The starting design is an antibody Fv modelled against the molybdopterin synthase sulfur carrier subunit of a Calditrichota bacterium. The structures are computed, and every outcome describes a predicted shift in binding rather than a measurement.

Target sequence: MKVKVLFFALGRELVGAEELEMTLPEGAKAAMLIERINEQYPRFRELPSYMIAVNMVFADSGTVLTSGDEVAIIPPVSGG

Starting design: VH: EVQLVESGGGLVQPKGSLKLSCAASGFTFSDYPMNWVRQAPGKGLEWVARIRAKRRNYVTYYADSVKDRFTISRDDSQSMLYLQMNNLKTEDTAMYYCVRGLPAYWGQGTSVTVSS VL: DIQMTQSPASLSASVGETVTITCRASGNIGKQLAWFQQKQGKSPQLLVYNADKLFDGVPSRFSGSGSGTQYSLKINSLQPEDFGSYYCQHVDEKLWTFGGGTKLEIK

Predicted structure:
């Protein structure tokens, strides 16, 4: 399945992109998406905290993704 | 840091019009959905309107209480959010807050009083 | 449309006590819920998002819990600066719905 990942603020700088398309196994959770990002963009681990939103609604690492989802990685504060 | 500064509030007569503005800074404005939330004196919070980000074609949503009277809009080039309020009623008297979507950040509000 | 029923409407407690505020949704909202604090004369500030995630910079004495239709905000070891009003919010893709609020007064 294909999903779109959106990066904001520092996350965008650490990855070097505003968005990415990722291919994941059917039934994959957001945790797998984060693992894939950490593998491909090691600096992403420098992001101290972030919220996950799926289609701009609150989500977390346990959220099951479906094809066409937009997964936003949003730092909650710039100074935290 | 995220900053939202509302303006344009004031005293207006029933059936009058008023346009509120919100100046945003400290984040890429075009990336985020924006909202207006109001609070009547001594009352709770009431969501008024939402406008989605550019990537969602600026789709708008309104509370039933303001539908067809209020129009939310944005100017991403100026990082401005607007609320055009028409046919104002005394029940529209409130502090109006500009609120960024995810995560929620609030401005300090601008006061609107609808009175004869 | 989801309706949010918040209780109690007001609450008095002493410094050092633990208080719990509850919010019930009219249908399953899947932890799409936030908690806000509004101090007298100030705008609301985010405390908790996604039902149980503490927002950056919020003291750890605040915690959120719940699932389905029942959600709670707990404040341990109440401090004088915790005085004010608290609101739950359902966050939906289209619209937002707030609970009626809880006024917390410190004895």
């Amino acid at each position: 399945m294909k999903v779109k990942v959106l990066f904001f603020a520092l996350g965008r700088e650490l990855v070097g992109a505003e968005e990415l398309e990722m291919t994941l196994p059917e039934g994959a959770k957001a945790a797998m998406l984060i693992e894939r990002i950490n593998e491909q963009y090691p600096r992403f681990r420098e992001l101290p905290s972030y919220m996950i939103a799926v289609n701009m609604v609150f989500a977390d690492s346990g959220t099951v993704l479906t094809s066409g989802d937009e997964v936003a990685i949003i730092p909650p504060v710039s100074g935290g | 840091e995220v900053q939202l500064v509302e303006s344009g509030g004031g005293l207006v007569q029933p059936k009058g019009s008023l346009k509120l503005s919100c100046a945003a800074s400290g984040f890429t404005f075009s990336d985020y959905p924006m909202n207006w939330v109001r609070q009547a004196p001594g009352k709770g919070l009431e969501w008024v309107a939402r406008i989605r980000a550019k990537r969602r074609n600026y789709v708008t949503y309104y509370a039933d209480s303001v539908k067809d009277r209020f129009t939310i809009s944005r100017d991403d080039s100026q990082s401005m959010l607007y609320l055009q309020m028409n046919n104002l009623k005394t029940e529209d008297t409130a502090m109006y807050y500009c609120v960024r979507g995810l995560p929620a950040y609030w401005g300090q509000g601008t006061s609107v009083t609808v009175s004869s | 449309d989801i309706q949010m029923t918040q209780s109690p409407a007001s609450l008095s407690a002493s410094v050092g006590e633990t208080v719990t505020i509850t919010c019930r949704a009219s249908g399953n909202i899947g932890k799409q819920l936030a908690w806000f604090q509004q101090k007298q004369g100030k705008s609301p500030q985010l405390l908790v998002y996604n039902a149980d995630k503490l927002f950056d910079g919020v003291p750890s004495r605040f915690s959120g819990s719940g699932s389905g239709t029942q959600y709670s905000l707990k404040i341990n070891s109440l401090q004088p600066e915790d005085f004010g009003s608290y609101y739950c919010q359902h966050v939906d893709e289209k619209l937002w719905t707030f609970g009626g609020g809880t006024k917390l007064e410190i004895k």

Binder residues carry H: for the heavy chain or L: for the light chain, and residues without a prefix belong to the target. Numbering runs sequentially along each chain, not by an antibody scheme.

Both chains gather around the target's Phe58, which meets H:Leu102, L:Ala34, L:Tyr49, L:Asn50 and L:Val91. Nearby, H:Pro103 rests on Met51 and L:Gln32 on Val57, while H:Asp31 and H:Tyr32 lie against Phe8. Salt bridges join H:Asp31 to Arg12, H:Arg55 to Glu19 and H:Arg56 to Glu70. L:Asp56 hydrogen-bonds to Ser49 and touches Pro76. Each trial alters the best design so far, called the template, and is compared with it.

Should H:p.Pro33Ser + L:p.Asn50Gln be considered a gain-of-binding variant? In the template, H:Pro33 of CDR-H1 only grazes Met56. L:Asn50 of CDR-L2 lies against Phe58 and Ala59 and hydrogen-bonds to the Ala59 backbone.

No, it is predicted to lose binding, and the template stands. The variant cannot be placed reliably, so its contacts are unknown. The longer glutamine may overshoot the backbone hydrogen bond, or losing proline may loosen CDR-H1.

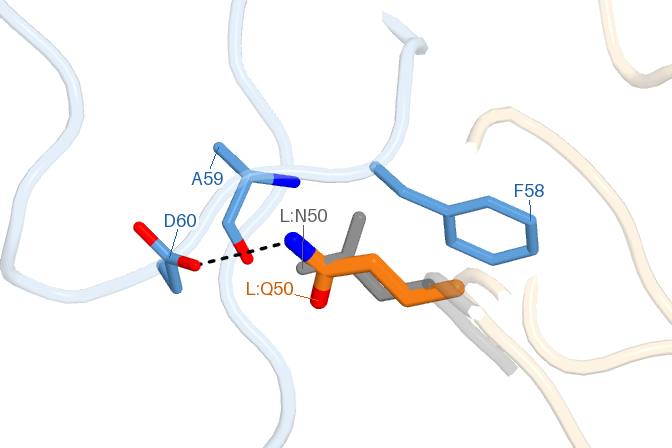
L:p.Asn50Gln is shown beside Phe58, Ala59 and Asp60, with the old side chain gray, the new one orange and the target's residues blue. Here and below, any dashes link polar atoms that lie close in one sampled model; some don't hold up in repeat predictions, and the text doesn't count them.

Might the H:p.Arg55Tyr + H:p.Tyr105Val variant be expected to bind the target more poorly? H:Arg55 of CDR-H2 leans on Leu6 and pairs with Glu19, while H:Tyr105 of CDR-H3 just brushes Val77.

Yes, poorer binding is expected, and both changes are dropped. No dependable complex emerges. A neutral tyrosine cannot keep the salt bridge to Glu19, which is a plausible cost, although the valine may contribute.

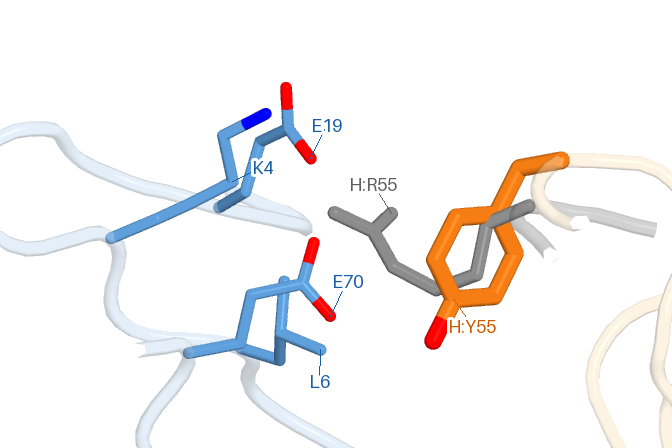
H:p.Arg55Tyr is overlaid on the earlier design's pose, near Lys4, Leu6, Glu19 and Glu70.

Can H:p.Pro33Val + H:p.Tyr105Phe be regarded as beneficial for engagement of the target? Both original residues make only glancing contact, H:Pro33 with Met56 and H:Tyr105 with Val77.

No, the pair is predicted to be inconsequential, so the template is unchanged. H:Val33 still skims Met56, and H:Phe105 has no lasting target contact. Elsewhere H:Leu102 picks up Val57 and H:Pro103 picks up Ile74, to no clear advantage. Neither the proline ring at H:33 nor the hydroxyl at H:105 appears essential.

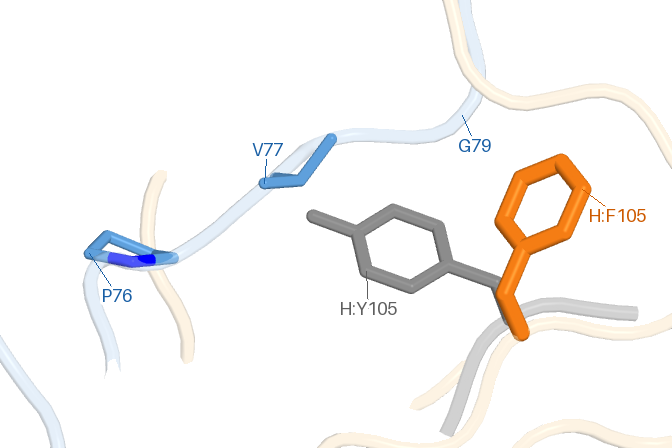
H:p.Tyr105Phe is shown with the target's Pro76, Val77 and Gly79.

Does H:p.Arg56Leu + H:p.Leu102Ile bring about stronger binding than that of the template? H:Arg56 of CDR-H2 forms a salt bridge with Glu70, and H:Leu102 of CDR-H3 nestles against Met56 and Phe58.

No, predicted binding weakens, and the template is retained. The variant's position on the target is uncertain. Removing the charge that pairs with Glu70 looks more disruptive than exchanging leucine for its isomer, but this trial alone cannot separate the two.

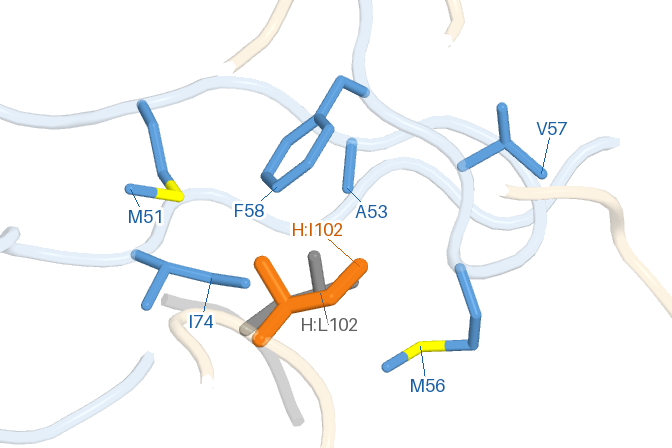
H:p.Leu102Ile is shown among Met51, Ala53, Met56, Val57, Phe58 and Ile74.

Suppose someone swaps in L:p.Asn50Asp + L:p.Phe55Tyr. Would that be an upgrade for binding? L:Asn50 touches Phe58 and bonds to the Ala59 backbone, whereas L:Phe55, also in CDR-L2, makes no consistent contact.

No, it is a large predicted downgrade and is discarded. There is no trustworthy structure to inspect. Aspartate lacks the hydrogen-bond donor of asparagine's amide and would put a negative charge near Asp60, both likely drawbacks. An effect of the added tyrosine hydroxyl cannot be excluded.

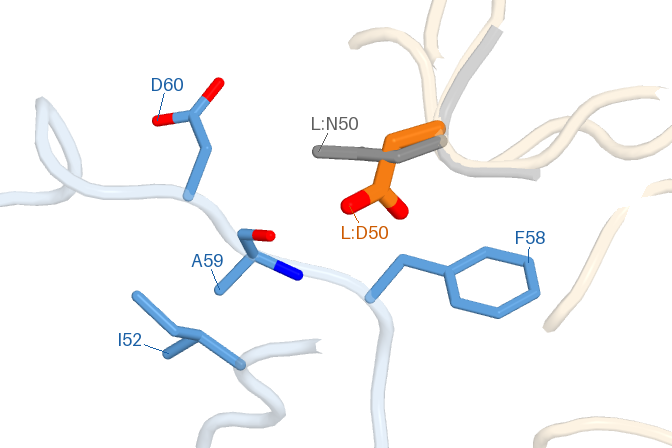
L:p.Asn50Asp is overlaid on the earlier design's pose, beside Ile52, Phe58, Ala59 and Asp60.

What happens to binding of the target when the binder carries L:p.Phe55Pro alone? The phenylalanine has no steady partner on the target.

Predicted binding stays about level, and the change is not adopted. Proline finds no partner either. Tolerance of so different a residue suggests that this position matters little in this template, and points to L:p.Asn50Asp as the likelier source of the preceding loss.

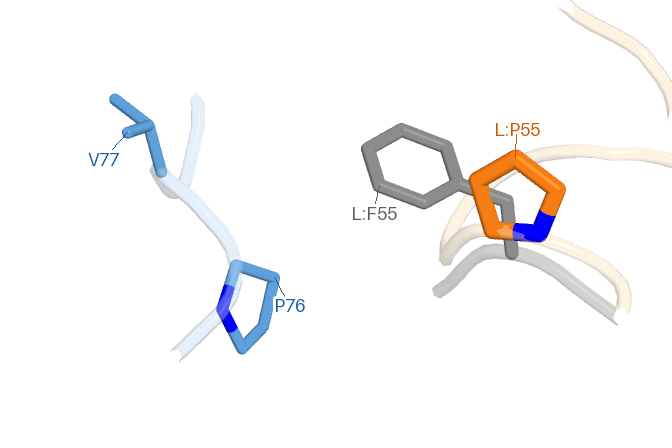
L:p.Phe55Pro is shown with the target's Pro76 and Val77.

Should H:p.Leu102Ile by itself be considered a gain-of-binding variant? The leucine sits against Met56 and Phe58.

No, the computed effect is neutral, and leucine stays. Isoleucine keeps those neighbors and adds Met51 and Val57, while H:Tyr105 settles onto Val77, so a wider spread of contacts need not mean a better design. Since isoleucine is tolerated alone, the earlier loss with H:p.Arg56Leu + H:p.Leu102Ile probably stems from removing the arginine.

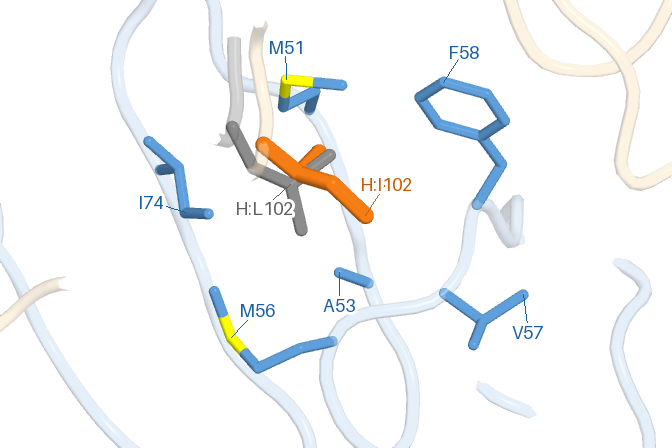
H:p.Leu102Ile is drawn with Met51, Ala53, Met56, Val57, Phe58 and Ile74 around it.

Might the H:p.Tyr32Phe variant be expected to bind the target more poorly? H:Tyr32 of CDR-H1 rests against Phe8.

No; it is expected to bind better, and it becomes the template. H:Phe32 keeps Phe8 and also reaches Ile74. Only a hydroxyl is removed, so this nonpolar patch seems to prefer a plain aromatic ring, perhaps because a polar group is costly to shield from water.

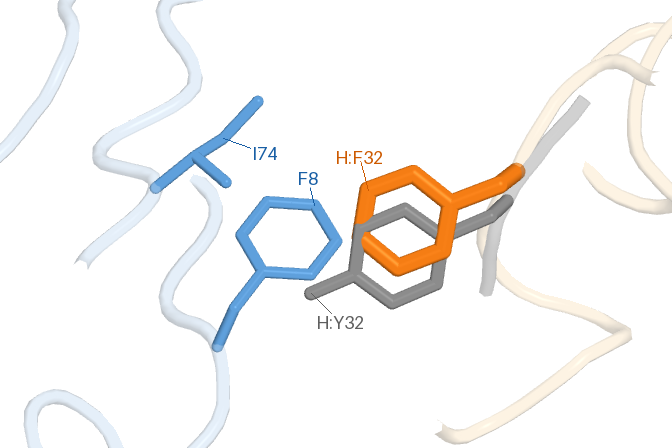
H:p.Tyr32Phe is shown beside the target's Phe8 and Ile74.

Can H:p.Pro103Tyr + L:p.Lys53Asn be regarded as beneficial for engagement of the target? H:Pro103 of CDR-H3 contacts Met51, and L:Lys53 of CDR-L2 lies along Asp60.

Yes, the pair is predicted to be beneficial, and both changes are carried forward. H:Tyr103 presses against Phe58 and hydrogen-bonds to its backbone, while L:Asn53 hardly reaches Asp60. The surroundings shift too: H:Leu102 gains Ala53 and Ile74, and H:Ala104 gains Phe58. In exchange, H:Phe32 leaves Ile74, L:Ala34 leaves Phe58, and L:Gln32 loses a hydrogen bond to the Phe58 backbone. Tyrosine's combination of packing and hydrogen bonding could explain the gain, but neither change is tested alone.

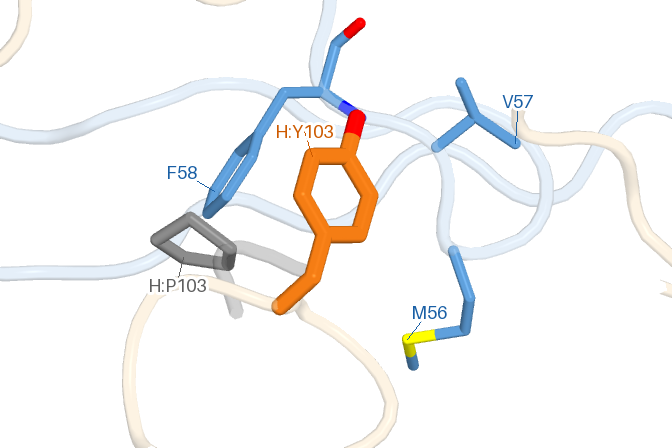
H:p.Pro103Tyr is shown near Met56, Val57 and Phe58, with the old binder laid onto the new pose.

Does H:p.Asp31Lys + H:p.Leu102Ile bring about stronger binding than that of the template? H:Asp31 of CDR-H1 touches Phe8 and pairs with Arg12, and H:Leu102 now meets Ala53, Met56, Phe58 and Ile74.

No, modelled binding weakens greatly, and the template stands. No convincing arrangement on the target is found. Lysine would turn attraction to Arg12 into repulsion, making it the main suspect. Isoleucine is tolerated in the starting design, though it might fit less well beside H:Tyr103.

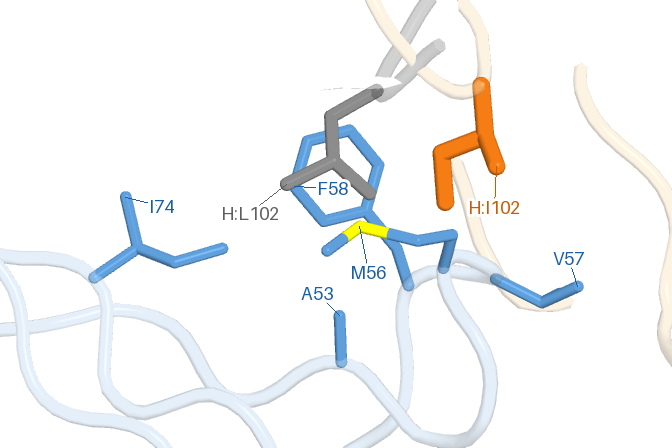
H:p.Leu102Ile is overlaid on the earlier design's pose, among Ala53, Met56, Val57, Phe58 and Ile74.

Suppose someone swaps in H:p.Arg56His + L:p.Val91Tyr. Would that be an upgrade for binding? H:Arg56 pairs with Glu70, and L:Val91 of CDR-L3 now sits against Val57.

No, the prediction is a steep downgrade, and neither change is kept. With the bound geometry unresolved, the reasons are conjecture. Histidine, shorter and mostly uncharged, is a poor substitute in a salt bridge, and tyrosine may be too bulky for the space beside Val57.

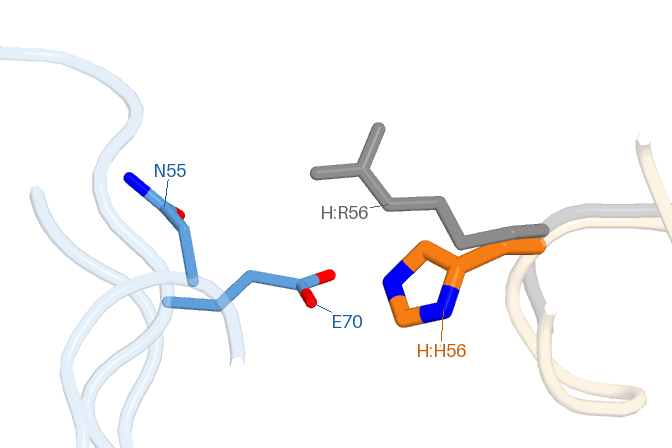
H:p.Arg56His is overlaid on the earlier design's pose, near Asn55 and Glu70.

What happens to binding of the target when the binder carries L:p.Glu93Gly? L:Glu93 of CDR-L3 lies against Asn55.

Predicted binding improves, and the glycine joins the template. It makes only faint contact with Asn55 and Val57, so the contacts do not explain the gain. Glycine may let the loop relax, or it may help to shed a charge that has no salt-bridge partner on the target.

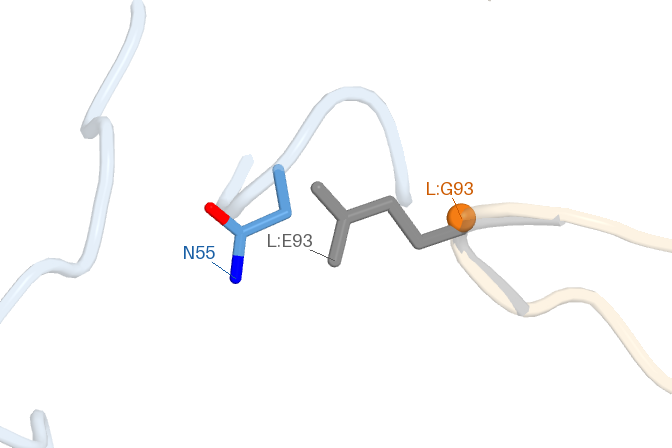
L:p.Glu93Gly is shown beside the target's Asn55.

Should H:p.Arg56Gln + L:p.Asn53Tyr be considered a gain-of-binding variant? H:Arg56 still bridges to Glu70, and in this template L:Asn53 both touches and hydrogen-bonds to Asp60.

No, a large loss of binding is predicted, and the template is retained. The new contacts cannot be assigned with confidence. Glutamine gives up the positive charge, and tyrosine may disrupt the bond to Asp60. Leucine, histidine and glutamine at H:56 all accompany losses, which argues for arginine, although each comes with a second change.

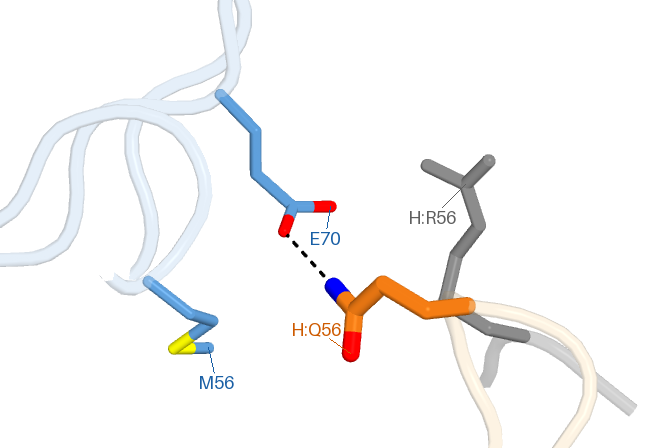
H:p.Arg56Gln is shown with the target's Met56 and Glu70.

Might the H:p.Arg50Lys + H:p.Ala104Glu variant be expected to bind the target more poorly? H:Arg50 of CDR-H2 has no persistent target contact, and H:Ala104 of CDR-H3 touches Phe58.

No; better binding is expected, and both changes enter the template. H:Lys50 likewise makes no steady contact, and H:Glu104 remains against Phe58. The unchanged partners leave the gain unexplained. Glutamate's longer side chain may offer the ring more surface, or either change may help position the loops.

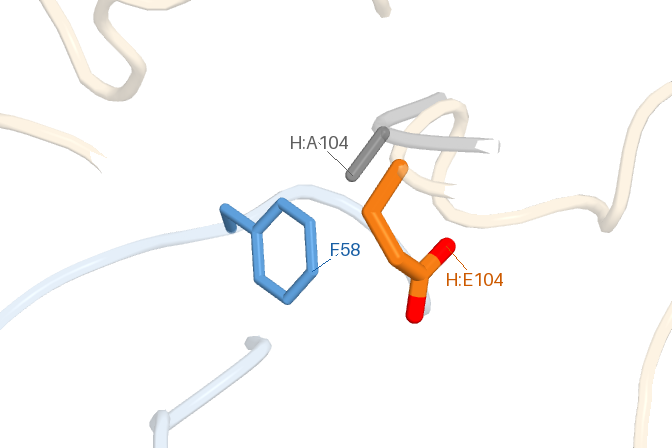
H:p.Ala104Glu is shown beside the target's Phe58.

Can L:p.Tyr49Leu + L:p.Asp92Glu be regarded as beneficial for engagement of the target? The framework residue L:Tyr49 lies against Met51 and Phe58, while L:Asp92 of CDR-L3 merely brushes Val57.

No, the pair is predicted to be severely detrimental and is set aside. The variant has no reliable placement. Leucine probably cannot reproduce the broad aromatic face offered to Met51 and Phe58, though the longer acid at L:92 may share the blame.

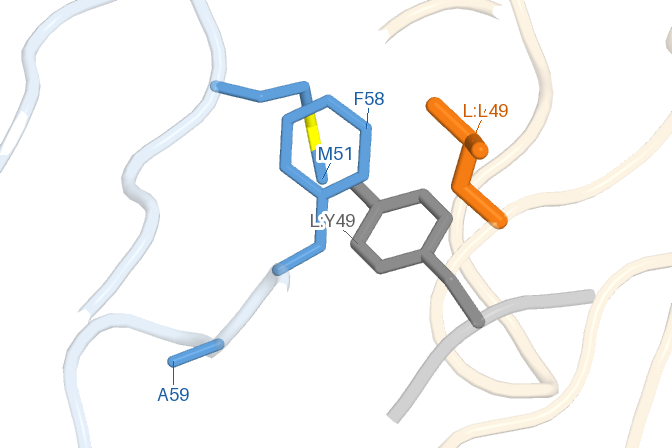
L:p.Tyr49Leu is shown with Met51, Phe58 and Ala59.

The best design overall carries H:p.Tyr32Phe + H:p.Arg50Lys + H:p.Pro103Tyr + H:p.Ala104Glu + L:p.Lys53Asn + L:p.Glu93Gly. It is predicted to bind far better than the starting design, and its interface is modelled with confidence.

Final design: VH: EVQLVESGGGLVQPKGSLKLSCAASGFTFSDFPMNWVRQAPGKGLEWVAKIRAKRRNYVTYYADSVKDRFTISRDDSQSMLYLQMNNLKTEDTAMYYCVRGLYEYWGQGTSVTVSS VL: DIQMTQSPASLSASVGETVTITCRASGNIGKQLAWFQQKQGKSPQLLVYNADNLFDGVPSRFSGSGSGTQYSLKINSLQPEDFGSYYCQHVDGKLWTFGGGTKLEIK

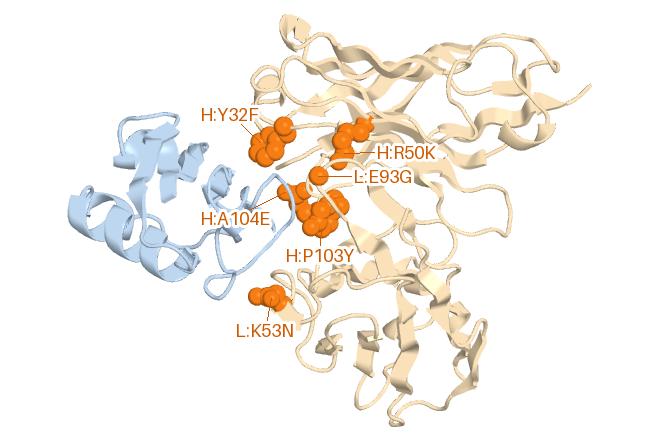
The whole final complex is shown with the target pale blue, the binder pale orange and the side chains that differ from the start as orange spheres.

The predictions favor a binder that covers the target's hydrophobic surface around Phe58. An aliphatic side chain at H:102 spans Ala53, Met56, Val57, Phe58 and Ile74. Tyrosine at H:103 both contacts Phe58 and bonds to its backbone, with H:Glu104 alongside. From the light chain, aromatic L:Tyr49 covers Met51 and Phe58, and compact L:Val91 meets Val57. Two preferences rest on single changes: phenylalanine over tyrosine at H:32, against Phe8, and glycine over glutamate at L:93.

Around this core, the predictions favor complementary charges: an acid at H:31 for Arg12, and arginines at H:55 and H:56 for Glu19 and Glu70. A short neutral amide suits L:50, which in the final design touches Ala59 and hydrogen-bonds to Asp60. The apparent things to avoid, all inferred from paired changes, are neutralizing or reversing those charges, lengthening or acidifying L:50, removing the ring at L:49 and adding bulk at L:91.